Side-chain swaps in a minibinder against Cas2

The target is the CRISPR-associated endoribonuclease Cas2 from Eubacteriales. The site considered here spans several of its strands, their adjoining loops and the C-terminal tail of the chain shown.

Target sequence: METYLWDTEQEKNKKVYVLVIYDITDNKRRTKFAKYLNGYGFRVQKSAFEAKIEMVLYRKLLKEITKYIDTEEDSVRIYKIIGSGEVTLYGNNLEVVAEEFLII

The binder is a 90-residue minibinder with three helices.

Starting sequence: DNLNEEDKEELLEFVKKLKSEVEMLMSLARKVGAPEEIMKTLERALEKLRELEKVAREKDIRKVFKVVRELVEINKELNRLVKEFKKANQ

Predicted starting complex, target first:
Amino acid sequence: METYLWDTEQEKNKKVYVLVIYDITDNKRRTKFAKYLNGYGFRVQKSAFEAKIEMVLYRKLLKEITKYIDTEEDSVRIYKIIGSGEVTLYGNNLEVVAEEFLII
Amino acid sequence: DNLNEEDKEELLEFVKKLKSEVEMLMSLARKVGAPEEIMKTLERALEKLRELEKVAREKDIRKVFKVVRELVEINKELNRLVKEFKKANQ
Repeated sequence: METYLWDTEQEKNKKVYVLVIYDITDNKRRTKFAKYLNGYGFRVQKSAFEAKIEMVLYRKLLKEITKYIDTEEDSVRIYKIIGSGEVTLYGNNLEVVAEEFLII
Repeated sequence: DNLNEEDKEELLEFVKKLKSEVEMLMSLARKVGAPEEIMKTLERALEKLRELEKVAREKDIRKVFKVVRELVEINKELNRLVKEFKKANQ
């Protein structure tokens, strides 16, 4: 039990590098999206948001970000860059040629 | 704001994996006679992965994000080209 709690705590404190690529069509929704990400410590760089955040916050982001996007109009990609890289896709135009992750 | 040694090593391992995947795709593309645009785009991906390796060794996270953004754009172009190629060969 304590080993499990230790492993869980260690996982929660691990930092990951996250890149968010977005195309949000509505101006008001885009502003709320940006304010939400800024609360996590993301910084905007050429139409992308970048951050180094704890794993627990990354997992929370994945669950909550759907509140800020319209899956029929918007397209959002969230890349976890280091470790066993992950890509999470939200929204429109998500049909992937079978190997979307081939490059990243 | 900079990578530590552990982050650098993980990123380099990731780059190594991606290079292998791109090289495999280039081999496949040659076998199936893929258009030159696909080959050129795969070559651009390899060049950008070499750049990612360099900036990872420099531990410069800002440059890493920049290169990763460029790789994402190359990947989008590659996916578009592959979709068109598959459609043309149906």

Every structure and binding outcome here is computed, and none is measured. Each variant is made from the best design so far, called the baseline, and swaps always refer to binder positions. The first baseline is the starting design, which cannot be placed on the target with confidence.

If D7V is introduced into helix 1, binding to the target is predicted to weaken. The swap trades a carboxylate for a small, branched hydrophobic group. Neither design has a reliable placement, so contacts cannot explain the result, and D7 stays.

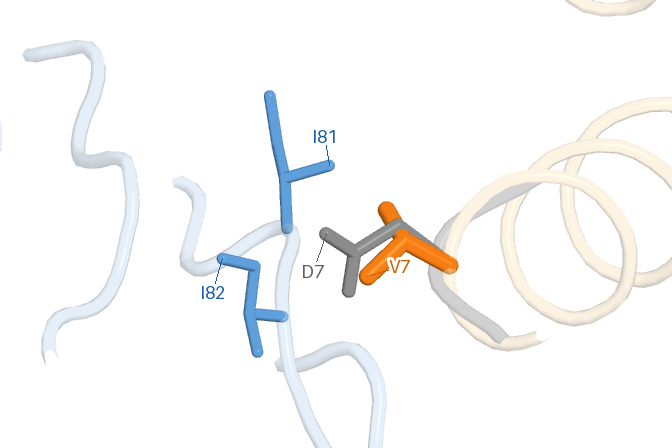
D7V near target I81 and I82, with the old binder laid onto the new pose, the old side chain in gray, the new one in orange and target residues in blue. Dashes in these pictures mark polar contacts in a single prediction; a bond that most other predictions lack is treated as absent in the text.

For the D7L/K86A variant, the modelled interface binds worse. Charges are removed from helix 1 and helix 3 together, and the binding mode remains uncertain. Neither swap can be singled out, and both are dropped.

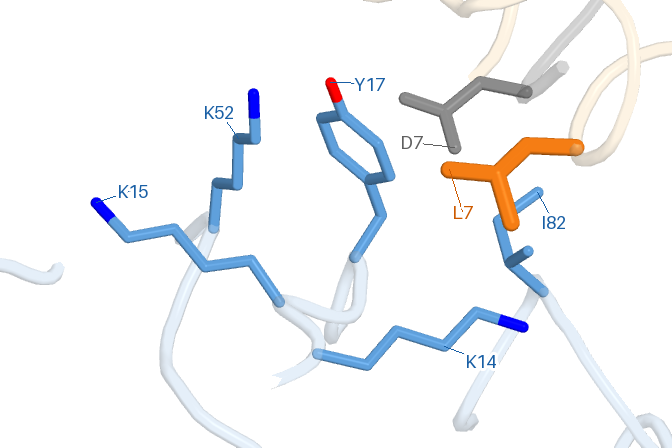
D7L with target K14, K15, Y17, K52 and I82.

The S27E/E37R pair is about neutral with respect to predicted affinity. It adds a negative charge to helix 1 and reverses one on helix 2, without settling the binder on a site. The starting design remains the baseline.

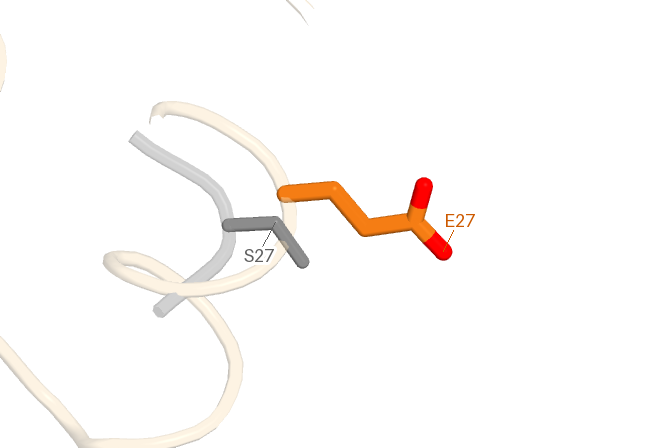
S27E, with no target residue close enough to be drawn.

The computed effect of F14W/N75Q is improved target engagement, and the binder now takes a definite position. On helix 1, W14 lays its larger ring against target I81, G85 and I104. On helix 3, Q75 rests along target L102, I103 and I104 and hydrogen-bonds to the backbone of target F101, I103 and I104. Glutamine reaches one carbon farther than asparagine, which may let its amide satisfy backbone groups in this hydrophobic tail. The two contributions are not separated, and both swaps enter the baseline.

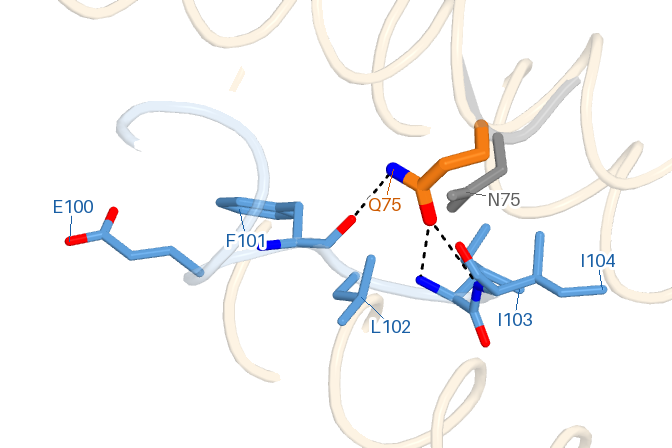
N75Q beside target residues E100 to I104.

Relative to the baseline, D7E strengthens the predicted association. Binder D7 already touches and hydrogen-bonds to target Y17. E7 keeps both interactions and adds a salt bridge to target K52, probably through its longer reach. A salt bridge from binder E10 to target K14 is lost, but the trade appears favorable and E7 is kept.

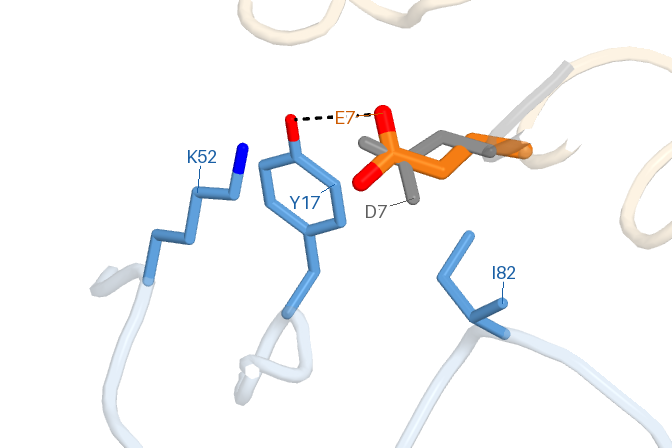
D7E with target Y17, K52 and I82.

If E7M/K86V is introduced, binding is expected to weaken sharply. Methionine cannot reproduce the polar links from binder E7 to target Y17 and K52, and valine cannot form the salt bridge from binder K86 to target E100. The complex is no longer reliably modelled. Either loss could be responsible, and the baseline stands.

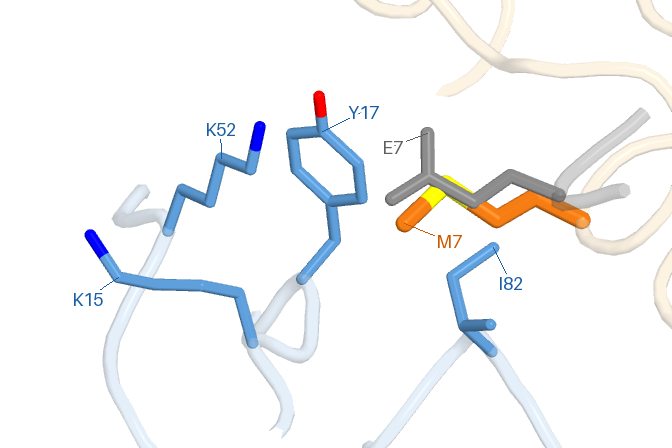
E7M with target K15, Y17, K52 and I82.

For the L25S variant, the interface is predicted to bind better. Leucine at this helix 1 position simply leans on target F101. Serine keeps that contact and hydrogen-bonds to the backbone of target L102, suggesting that a small polar group suits a spot so near the tail's main chain. Elsewhere, binder L18 meets target I104, and binder E10 regains its salt bridge to target K14 and forms a backbone-to-backbone hydrogen bond with target G83. Binder R69 loses touch with target A48. S25 is carried forward.

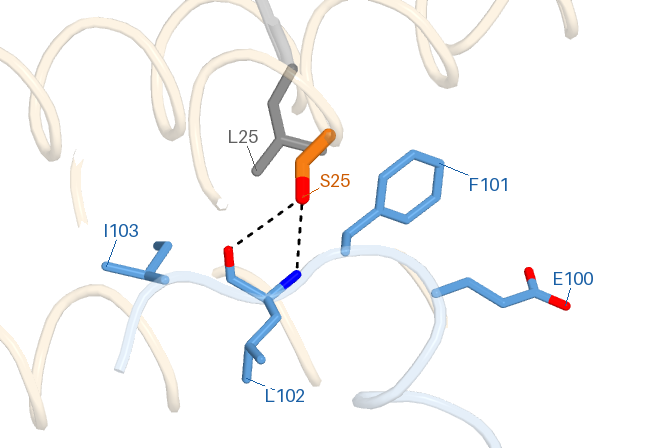
L25S beside target E100, F101, L102 and I103.

The L18F swap reduces predicted affinity. Binder L18, on helix 1, sits against target I104, while phenylalanine reaches target I103 as well. The wider contact does not explain the decline, though a rigid ring may fit this space less comfortably. L18 stays.

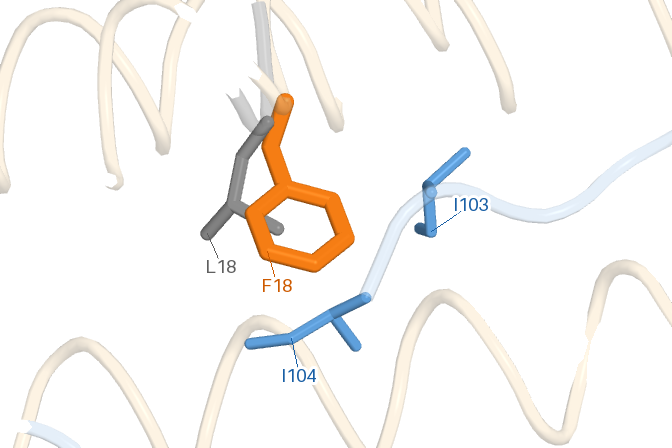
L18F with target I103 and I104.

The effect of L11S/L28Y on modelled engagement is an improvement. Both positions lie on helix 1. L11 only grazes target I81 and G83, and S11 is similarly peripheral beside target I82. Y28 meets target E100 and F101, as leucine does, but offers an aromatic face that may suit them better. Binder I38 and N79 gain contacts with target F101 and E95, respectively, while binder E10 loses its backbone bond to target G83 and binder K86 its salt bridge to target E100. Both swaps are kept, with the credit unresolved.

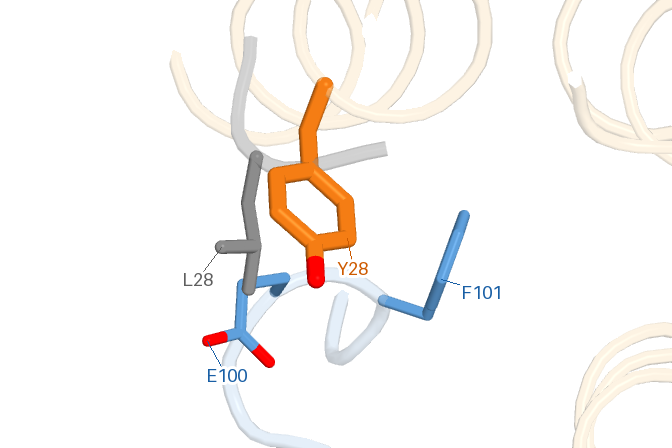
L28Y with target E100 and F101.

Relative to the baseline, K17H/N79D strengthens the computed association. On helix 1, K17 brushes target S84, whereas H17 has no lasting partner. On helix 3, N79 lies against target E95 and V97, whereas D79 touches target V96 and forms a salt bridge with target R77. That charge pair is a plausible source of the gain, though it is not tested alone. Binder S11 settles against target I82, binder I74 meets target I103, and the bond from binder S25 to target L102 is seen again. Binder Q75 loses its contact with target L102. Both swaps join the baseline.

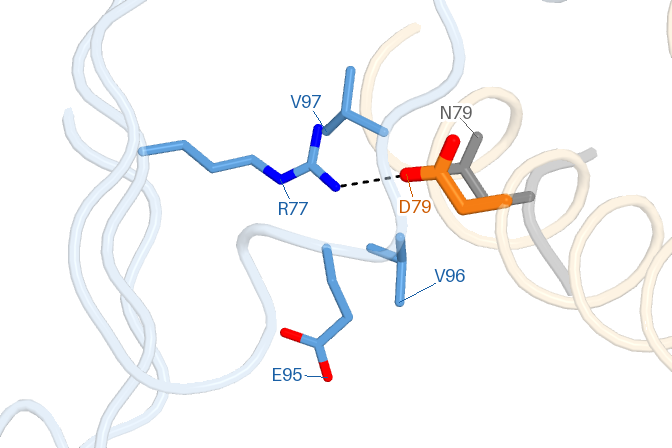
N79D with target R77, E95, V96 and V97.

If K76D/D79W is introduced into helix 3, predicted binding stays about the same. Binder K76 lies against the like-charged target R77, and D76 turns that contact into a salt bridge. W79 gives up its position's own bridge to that arginine, instead touching target V97 and hydrogen-bonding to the backbone of target F101. The acidic partner has in effect moved, which may explain the even result. The baseline keeps K76 and D79.

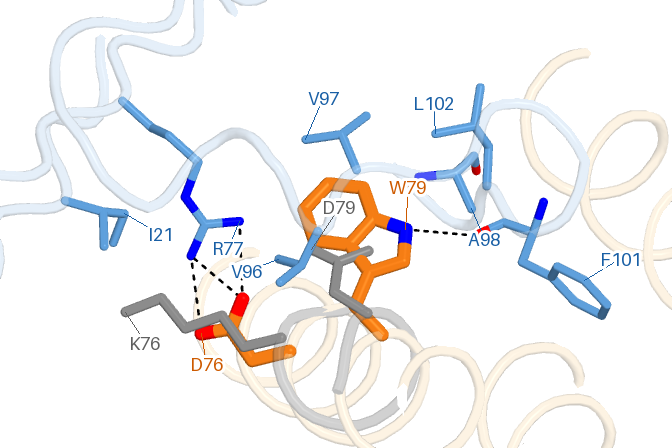
K76D/D79W with target residues including R77, V96, V97 and F101.

For the W14F/Y28L variant, which restores two starting residues, the modelled interface binds far worse. W14 covers target I81, I82 and I104, but F14 lies against target S84 and G85 instead. L28 keeps target E100 and loses target F101. Binder E7 also loses its polar links to target Y17 and K52, and binder S11 leaves target I82. New contacts from binder E7, E10 and A29 apparently do not compensate. The larger aromatics seem to help seat helix 1, and both are retained.

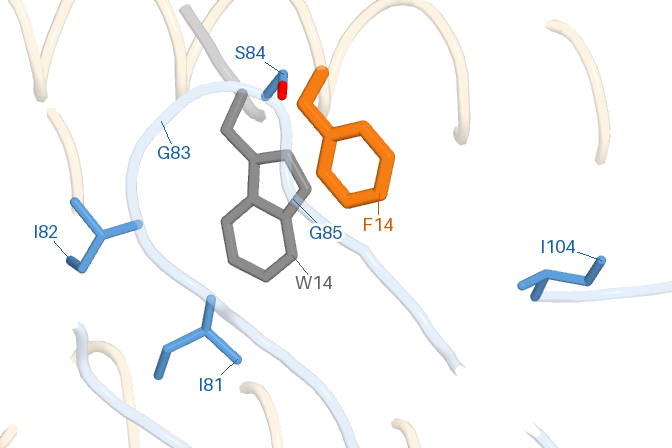
W14F with target I81 to G85 and I104.

The F65R/Q75E pair greatly reduces predicted affinity and leaves the binder without a dependable placement. Binder F65, on helix 3, spans target Y17, V18, L19, E50 and I81, a largely hydrophobic patch likely to disfavor arginine. Glutamate at binder position 75 lacks the amide hydrogens that glutamine can donate to the tail backbone. Either change could be damaging, and neither is kept.

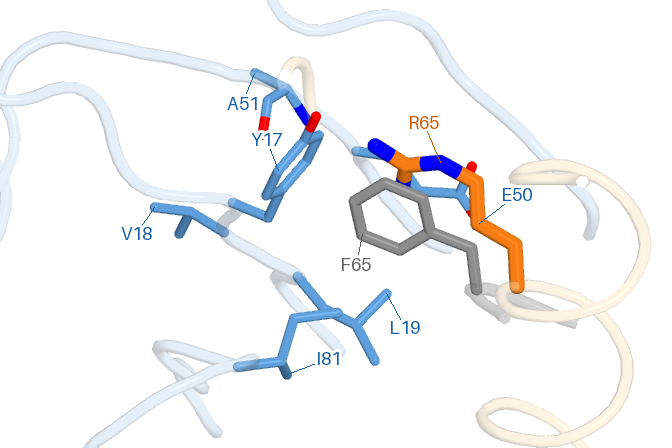
F65R, with the variant laid onto the earlier design's pose, near target Y17, V18, L19, E50 and I81.

The predicted effect of Y28F is a large drop in target engagement. Y28 rests against target E100 and F101, and removing just its hydroxyl makes the whole placement uncertain. The contacts do not explain this: no hydrogen bond to the target is seen for that hydroxyl, and earlier designs dock with leucine here. Y28 stays.

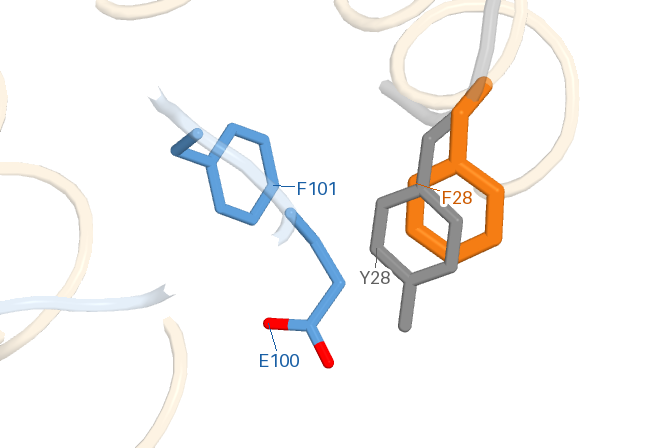
Y28F, with the variant laid onto the earlier design's pose, beside target E100 and F101.

Relative to the baseline, E10N/V68M greatly weakens the modelled association. Binder E10 skims target K14, I82 and G83, while N10 sits against G83. On helix 3, V68 contacts target L19 and I81, and M68 extends to target Y79 and I104 too. Meanwhile binder E7 loses target Y17 and binder S11 loses target I82. The longer methionine may push helix 1 out of place, although E10N could also contribute. Both are dropped.

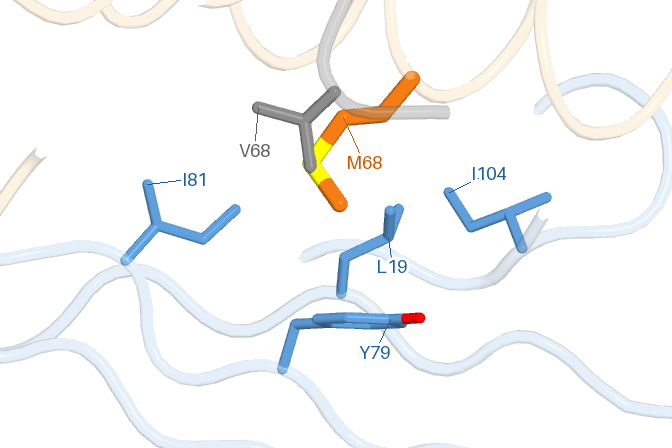
V68M with target L19, Y79, I81 and I104.

If S25M/F65T is introduced, binding is predicted to weaken severely, and no trustworthy complex emerges. Binder S25 by now hydrogen-bonds to the backbone of target E100 and L102, a role methionine cannot fill. Threonine is probably too small to cover the strand patch beneath binder F65. The two losses cannot be weighed separately, and the baseline is unchanged.

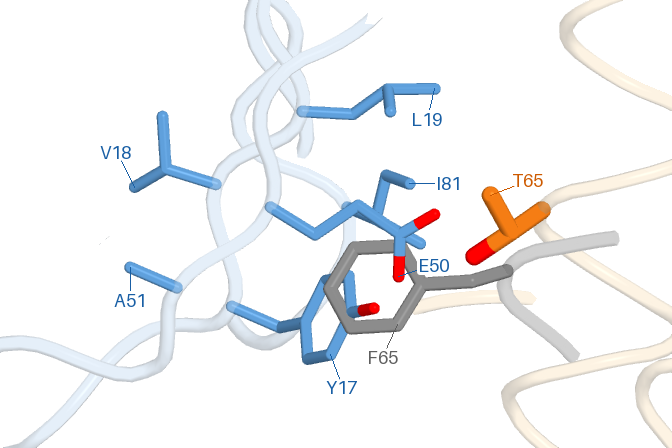
F65T with target Y17, V18, L19, E50, A51 and I81.

For the I74V/Q75M variant, the computed interface binds far worse. In the baseline, I74 touches target I103 and Q75 bonds to the tail backbone, but neither replacement holds a consistent contact. The binder shifts, so that its E7 loses the hydrogen bond to target Y17 and its S11 and W14 leave target I82. Loss of the amide is a likely cause, though shortening I74 may matter too. Neither swap is kept.

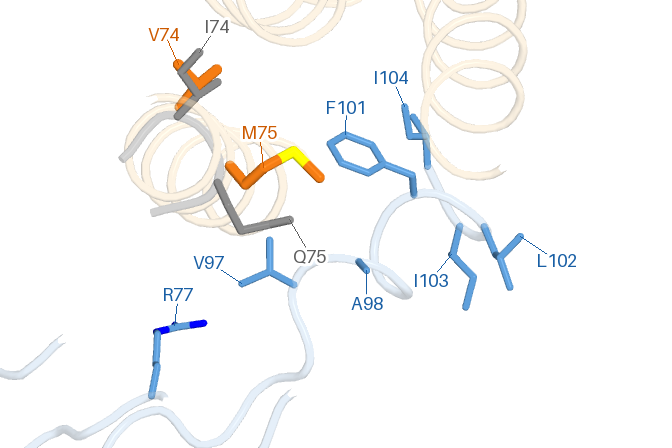
I74V/Q75M with target R77, V97, A98 and F101 to I104.

The best design overall is D7E/L11S/F14W/K17H/L25S/L28Y/N75Q/N79D. It is predicted to bind far better than the start, with a confidently modelled interface.

Final sequence: DNLNEEEKEESLEWVKHLKSEVEMSMSYARKVGAPEEIMKTLERALEKLRELEKVAREKDIRKVFKVVRELVEIQKELDRLVKEFKKANQ

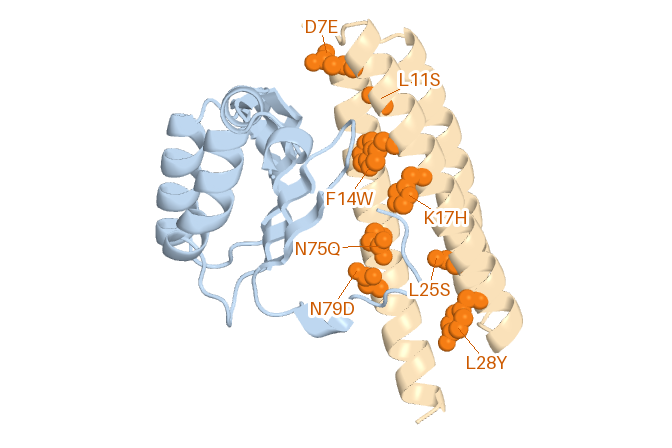
The whole final complex, with the target in pale blue, the binder in pale orange and side chains that differ from the start as orange spheres.

The predictions favor a binder that covers the hydrophobic strand surface of Cas2 while holding its tail by both side chains and backbone. Large aromatics suit binder positions 14 and 65, with tryptophan over target I81, I82 and I104 and phenylalanine over the patch around target L19. Glutamine at binder position 75 and serine at 25 supply hydrogen bonds to the tail backbone, and tyrosine at 28 sits by target F101. Acidic groups complete the interface, with binder E7 reaching target Y17 and K52, and aspartate at binder position 79, or alternatively 76, pairing with target R77. Single swaps support binder E7, L18, S25 and Y28, while the evidence for the other positions comes from paired swaps.

The predictions disfavor hydrophobic replacements at binder positions 7, 25 and 75, an acid at 75, a small or charged residue at 65, and phenylalanine at 14 or 28. They also favor modest aliphatic side chains at binder positions 18 and 68, where variants with bulkier residues touch more of the target locally yet are expected to bind less well.